# Substitutions in a nanobody against beta-phosphoglucomutase

The starting design is a 114-residue nanobody modelled against a *Lentilactobacillus* beta-phosphoglucomutase sequence, which may be only part of the enzyme. Every structure and scored outcome here is computed, and nothing is measured in the laboratory.

Target: MTKFDDIKGFVFDLDGVITDTSVFHSQAWHQVADKVGAPWSQELEDGLKGISRMDSLEMILKAGNLSDKYTDEEKLTLQLKEYQLSQVS

Starting design: QVQLVESGGGLVQAEGSLRLSCLVSGDDFSLFPKGWYRQAPGKQREFVARIRPNGDTDYADSVRGRFTISKDNSKKTLYLQMGSLQPEDTAVYYCRLEAFIDYWGQGTQVTVSS

This is the structural model for those sequences.
Amino acid sequence: MTKFDDIKGFVFDLDGVITDTSVFHSQAWHQVADKVGAPWSQELEDGLKGISRMDSLEMILKAGNLSDKYTDEEKLTLQLKEYQLSQVS
Amino acid sequence: QVQLVESGGGLVQAEGSLRLSCLVSGDDFSLFPKGWYRQAPGKQREFVARIRPNGDTDYADSVRGRFTISKDNSKKTLYLQMGSLQPEDTAVYYCRLEAFIDYWGQGTQVTVSS
Repeated sequence: MTKFDDIKGFVFDLDGVITDTSVFHSQAWHQVADKVGAPWSQELEDGLKGISRMDSLEMILKAGNLSDKYTDEEKLTLQLKEYQLSQVS
Repeated sequence: QVQLVESGGGLVQAEGSLRLSCLVSGDDFSLFPKGWYRQAPGKQREFVARIRPNGDTDYADSVRGRFTISKDNSKKTLYLQMGSLQPEDTAVYYCRLEAFIDYWGQGTQVTVSS
């Protein structure tokens, strides 16, 4: 269990069937929110469950009054950064 | 690989002006806070200025009103316009990109002669 860099996180799970990846995504979105300067709250975190990555980012940016501070291309890059963060956890 | 390359340092007379540049490789430039730090001989590295993606800026008290931080996202370049330079501004100036890990340049020397 010490070798991680070649293994996807959920390969690590004993049952392998259902992994609560929402924790990894919530943690990743929290890091994104902190870096862009958006406030984080339990209400925001709860609202991110079960929605697309694009909608999640928009909720975070709106919480920080940042929706107009990024181009569409930059928003896509931030979504990729969230994905990458959630894969490493 | 993110690399930060500072340029524009040199020798300048007191009360003079100098503009530092920091070119950042990769696609992360526009996404994160970025700024300038400096280290004078025998001193600890200190914060100089920061610009955030939303355009908000922050300055150390010692440089407020004399230095201006700015950025050009299309050129992936961070700038520090330094005016009214004094001998105590002499230092190595470092560029920093504050991503999920910190990236630092190798520094550029600024020397202000009286």

Residues are numbered sequentially along each chain, not by an antibody scheme. All three binding loops meet a largely helical patch of the target. In CDR1, Asp28 and Ser30 make polar contacts, while Leu31 and Phe32 pack against the helices. In CDR2, Pro53 and Asn54 rest on the target's loop residues Tyr70 and Leu66. In CDR3, Glu98 and Ala99 form backbone hydrogen bonds to the target's Lys35, and Phe100 lies against its Gln31, Val32, Lys35 and Leu85.

Each variant is made from, and compared with, the best design so far, called the parent.

## Ser30 to Arg

Ser30 hydrogen-bonds to the target's Glu74. Replacing it with Arg is predicted to be neutral, so the parent stays. Arginine packs against Glu74, forms a salt bridge with it and reaches the backbone of the target's Lys69, although these contacts bring no clear gain.

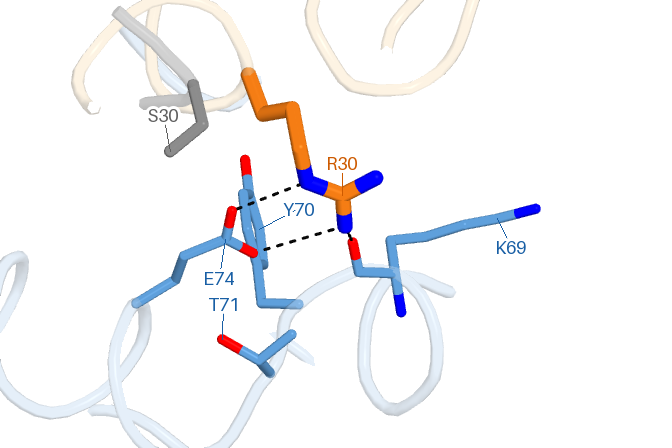
Ser30 to Arg near the target's Lys69 and Glu74, with the old side chain gray, the new one orange and target residues blue. These views use one predicted model apiece and draw its polar contacts as dashes; some don't hold up in repeat predictions, and the text doesn't count them.

## Phe32 to Tyr

Phe32 leans on the target's Lys35. Tyr here is predicted to diminish binding and is not kept. The variant has no reliable pose, so any difficulty accommodating the added hydroxyl is conjecture.

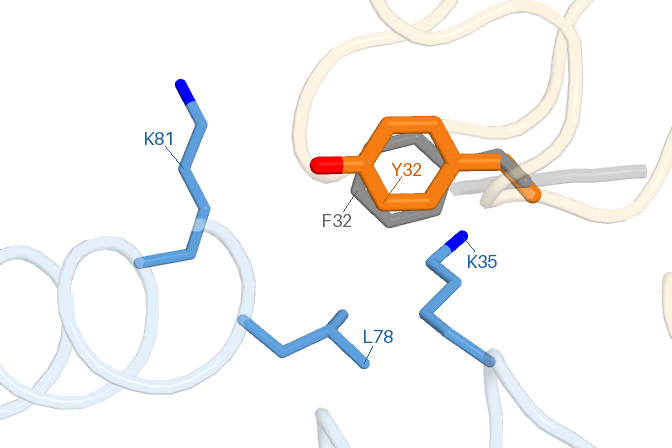
Phe32 to Tyr beside the target's Lys35, Leu78 and Lys81.

## Asn54 to Glu

Asn54 touches the target's Leu66. With Glu in its place, the design is inferior by the score and is dropped. Its placement is uncertain, but a charge may be poorly suited to a nonpolar neighbor.

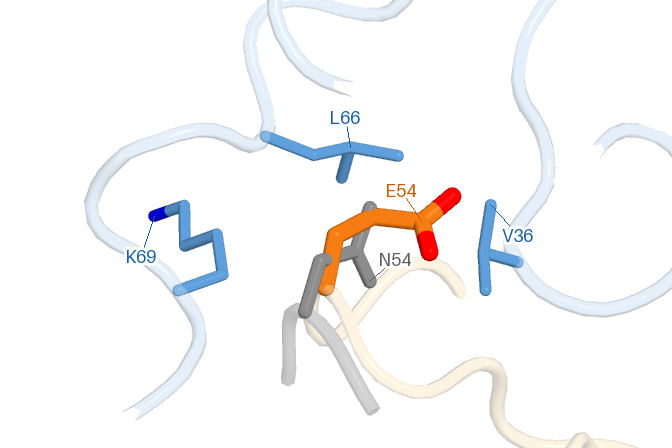
Asn54 to Glu near the target's Val36, Leu66 and Lys69.

## Asp28 to Trp and Ala99 to Glu

Asp28 forms a salt bridge with the target's Lys81, and Ala99 makes a backbone hydrogen bond to its Lys35. The predicted effect of the pair is negative, and neither is retained. No dependable pose emerges, and the effects of the two larger side chains cannot be separated.

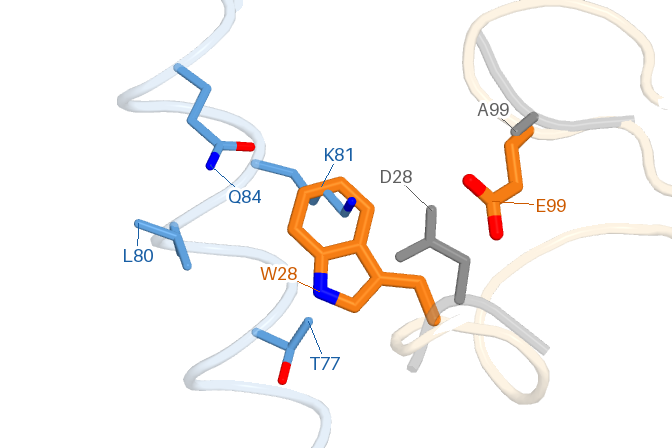
The Asp28 to Trp, Ala99 to Glu variant laid onto the parent's pose, with the target's Thr77, Leu80, Lys81 and Gln84.

## Pro33 to Asn and Arg52 to Lys

Pro33 only grazes the target's Lys35, and Arg52 has no lasting target contact. Together, these substitutions are predicted to boost binding greatly, and the variant becomes the parent.

Asn33 hydrogen-bonds to the target backbone at Asp34 and Gly37, and its own backbone bonds to that of Lys35. Lys52 settles against the target's Gly37. Leu31 and Asn54 gain hydrogen bonds involving backbone, with the target's Tyr70 and Gly64 respectively, while Leu31 leaves Thr77 and Glu98 loses its bond to Lys35.

Unlike proline, asparagine has both a backbone NH and a side-chain amide to offer, which plausibly suits the exposed backbone where a target helix ends. The credit nevertheless belongs to the pair.

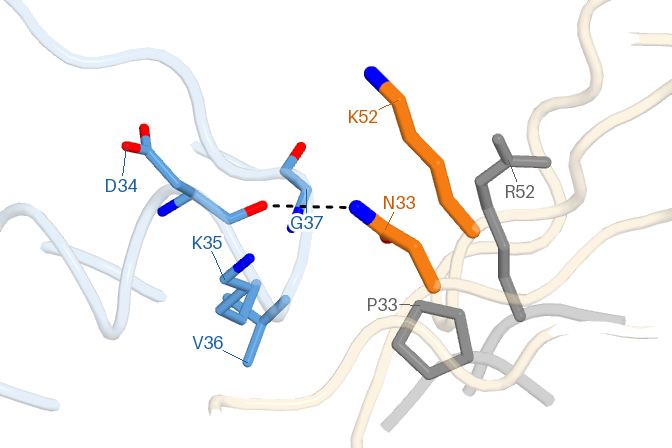
Pro33 to Asn and Arg52 to Lys beside the target's Asp34, Lys35, Val36 and Gly37.

## Ser30 to Glu and Pro53 to Ile

Ser30 bonds to the target's Glu74, while Pro53 packs against its Val36 and Tyr70. This variant is far inferior by the score and is discarded. Glu30 puts a negative charge beside Glu74, and Ile53 trades Val36 for Leu66. Asn33 loses its bonds to Asp34 and the Lys35 backbone, and Lys52 leaves Gly37. Charge repulsion, a displaced CDR2 or both may be responsible.

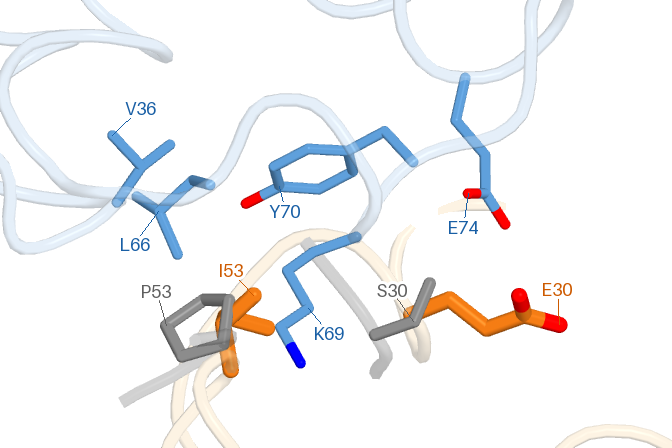
Ser30 to Glu and Pro53 to Ile with the target's Val36, Leu66, Tyr70 and Glu74.

## Phe100 to Lys

Phe100 now nestles among the target's Gln31, Val32, Lys35, Lys81 and Leu85. Lys is expected to reduce affinity sharply, so Phe stays. The model cannot place this variant with confidence. Probably the site misses the nonpolar ring and resists a positive charge between its own lysines.

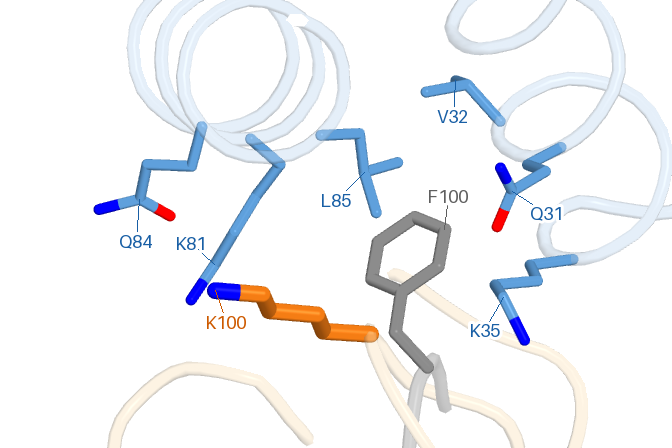
Phe100 to Lys among the target's Gln31, Val32, Lys35, Lys81 and Leu85.

## Asp28 to Leu

Asp28 still pairs with the target's Lys81. Changing it to Leu is predicted to be deleterious, and the parent stands. Leucine finds no stable partner, while Leu31 slips off the target's Leu78 and Phe32 off Lys81. The cost may come from losing both the salt bridge and nearby packing with nothing in return.

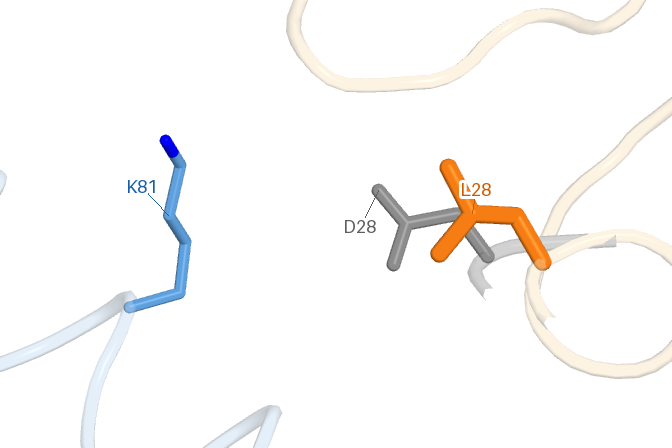
Asp28 to Leu near the target's Lys81.

## Leu31 to Phe and Asn33 to Glu

Leu31 contacts the target's Tyr70, Glu74 and Leu78, and Asn33 bonds to its backbone around Lys35. The predicted effect is strongly negative, and both substitutions are dropped. No trustworthy pose is available. The ring may be too bulky, or glutamate, whose charged side chain cannot donate hydrogen bonds, may be a poor partner for backbone carbonyls.

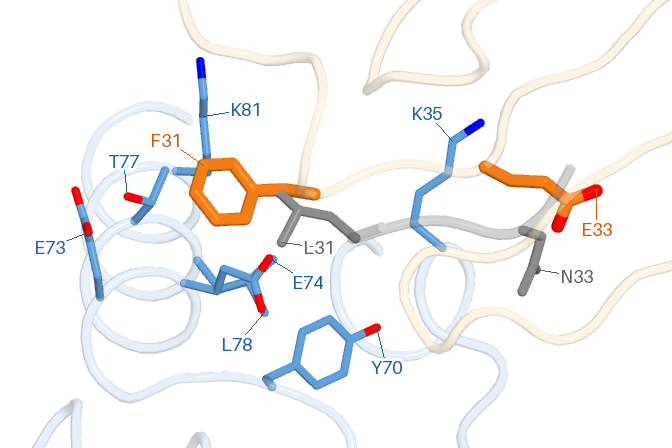
Leu31 to Phe and Asn33 to Glu, with the target's Lys35, Tyr70, Glu74 and Leu78.

## Leu31 to Ile

Leu31 packs against the target's Tyr70, Glu74 and Leu78, with a backbone hydrogen bond to Tyr70. Its isomer Ile is predicted to diminish binding greatly and is rejected. Isoleucine keeps those contacts, but its neighbors do not keep theirs: Asp28 and Phe32 part from the target's Lys81, and Ser30 from Glu74. Branching closer to the backbone may shift the loop, so even a conservative substitution can be costly.

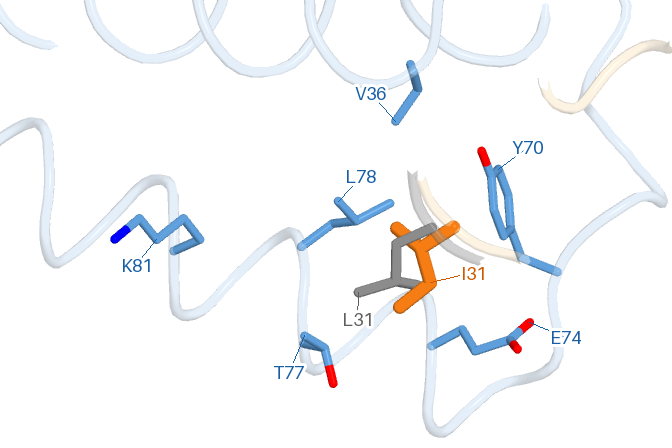
Leu31 to Ile among the target's Tyr70, Glu74, Thr77 and Leu78.

## Ser30 to Arg, alongside Asn33 and Lys52

Ser30 retains its hydrogen bond to the target's Glu74. In this parent, Arg is expected to enhance affinity, and it is carried forward. It again pairs with Glu74 and bonds to the Lys69 backbone. Phe32 takes over the target's Leu78 from Leu31, and both Asp28 and Phe32 release Lys81.

Arginine's own contacts match those of the earlier neutral variant, so they cannot explain the difference. Perhaps they pay off only once Asn33 and Lys52 are in place.

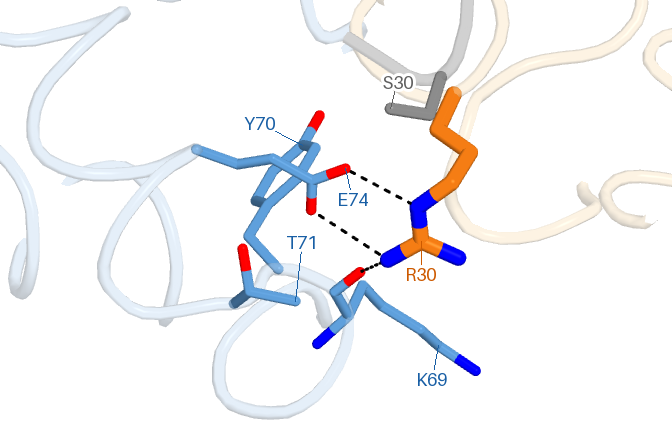
Ser30 to Arg beside the target's Lys69, Tyr70, Thr71 and Glu74.

## Lys52 to Leu and Pro53 to Ala

Lys52 rests on the target's Gly37, and Pro53 on its Val36. The double substitution is predicted to be highly deleterious and is not kept. Both new residues merely brush the target, suggesting that CDR2 has lost its close fit, though either change could be the cause.

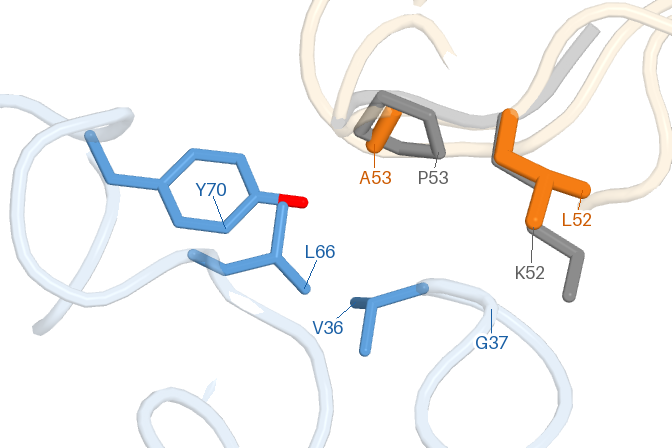
Lys52 to Leu and Pro53 to Ala near the target's Val36, Gly37, Leu66 and Tyr70.

## Asn33 to Pro and Lys52 to Tyr

Asn33 bonds to the target backbone at Asp34, Lys35 and Gly37, and Lys52 touches Gly37. By the score, this variant is far inferior, leaving the parent unchanged. Its pose is unresolved. Restoring proline removes the hydrogen-bond donors at position 33, but tyrosine's bulk could also contribute.

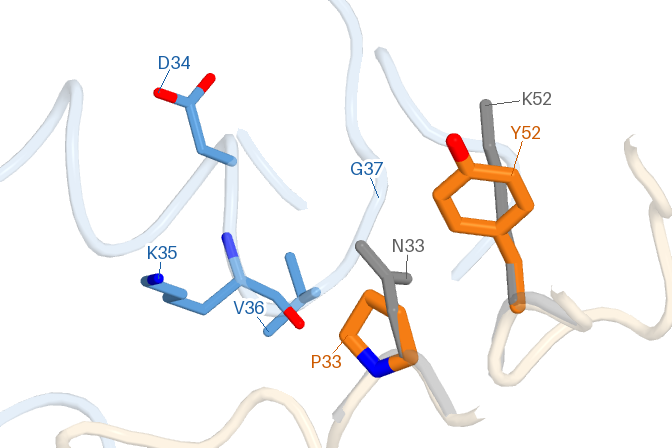
Asn33 to Pro and Lys52 to Tyr, laid onto the parent's pose beside the target's Asp34, Lys35, Val36 and Gly37.

## Ile101 to Pro

Ile101, in CDR3, makes no persistent contact with the target. The predicted effect of Pro is positive, and this variant becomes the parent. Proline makes no steady contact either, yet Leu31 regains the target's Thr77, Phe32 reaches Val36, and Asn33 adds a bond to the Lys35 backbone. The benefit appears indirect, possibly from stiffening the loop next to Phe100.

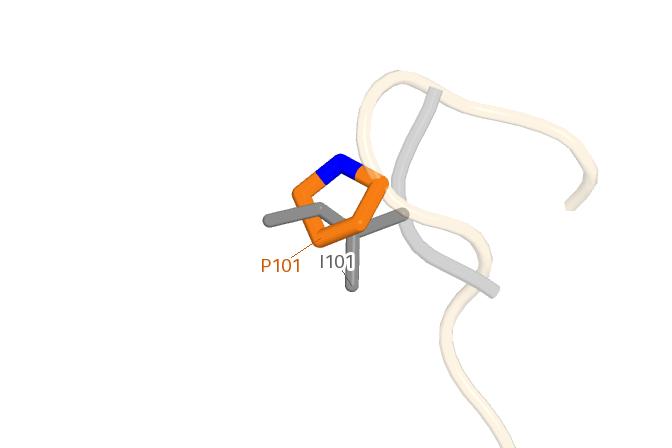
Ile101 to Pro, with no target residue close enough to be drawn.

## Pro53 to Asp and Phe100 to Trp

Pro53 sits on the target's Val36, and Phe100 occupies the site lined by its Val32 and Leu85. The pair is expected to reduce affinity markedly and is discarded. Without a credible pose, a charge against valine and an oversized ring both remain possible explanations.

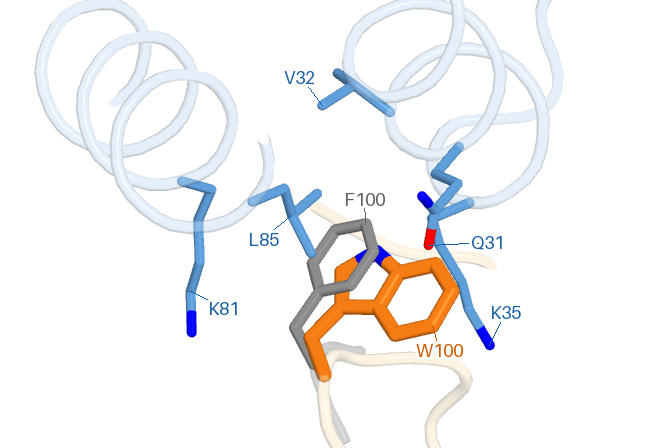
Phe100 to Trp among the target's Gln31, Val32, Lys35, Lys81 and Leu85.

## Phe32 to Tyr and Glu98 to Asp

Phe32 now packs against the target's Lys35, Val36, Leu78 and Lys81, while Glu98 skims Asp34 and Lys35. The combination is predicted to be neutral, so the parent is retained.

Tyr32 keeps only Lys35 and Leu78, and Asp98 hardly meets the target. Arg30 gains packing on Glu74, while Leu31 loses Thr77 and Asn33 loses Val36. Tyrosine's earlier penalty is not seen, which could reflect either the altered parent or the accompanying Asp98.

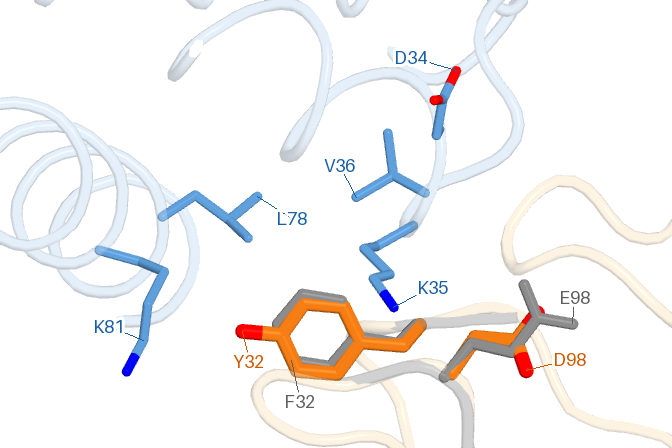
Phe32 to Tyr and Glu98 to Asp near the target's Asp34, Lys35, Val36, Leu78 and Lys81.

## The final design

The best design combines Ser30 to Arg, Pro33 to Asn, Arg52 to Lys and Ile101 to Pro. It is far superior to the start by the score, and its interface is predicted with confidence.

Final sequence: QVQLVESGGGLVQAEGSLRLSCLVSGDDFRLFNKGWYRQAPGKQREFVARIKPNGDTDYADSVRGRFTISKDNSKKTLYLQMGSLQPEDTAVYYCRLEAFPDYWGQGTQVTVSS

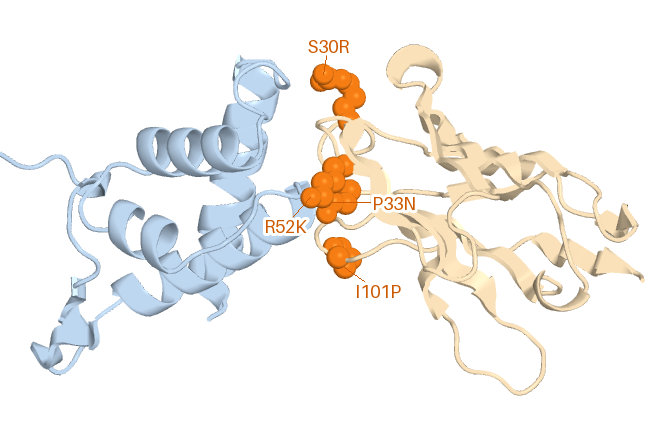
The final complex, with the target pale blue, the binder pale orange and side chains that differ from the start shown as orange spheres.

## What the predictions favor against this target

The interface centers on the target's helix end, from Asp34 to Gly37. The predictions favor Asn33 to hydrogen-bond with this backbone, together with Lys52 against Gly37. The target's Lys35 also receives a backbone hydrogen bond from Ala99 and a salt bridge from Asp102, although the binder's Arg96 places a like charge nearby.

Around this center, the favored packing residues are Leu31 against the target's Tyr70 and Thr77, Phe32 against Val36 and Leu78, Pro53 on Val36, and Phe100 between Val32 and Leu85. At the edges, Arg30 complements the target's Glu74, neutral Asn54 suits Leu66 and the Gly64 backbone, and Pro101 seems to help indirectly. Asp28 is preferred to Leu, although its salt bridge is absent from the final design.

The predictions argue against Ile at binder position 31, Glu at 54 and Lys at 100, while Tyr at 32 offers no gain. Acid at position 30 and replacements of Asn33, Lys52 or Pro53 also merit caution, though they fare badly only as parts of pairs, with no single-substitution variant to assign the blame.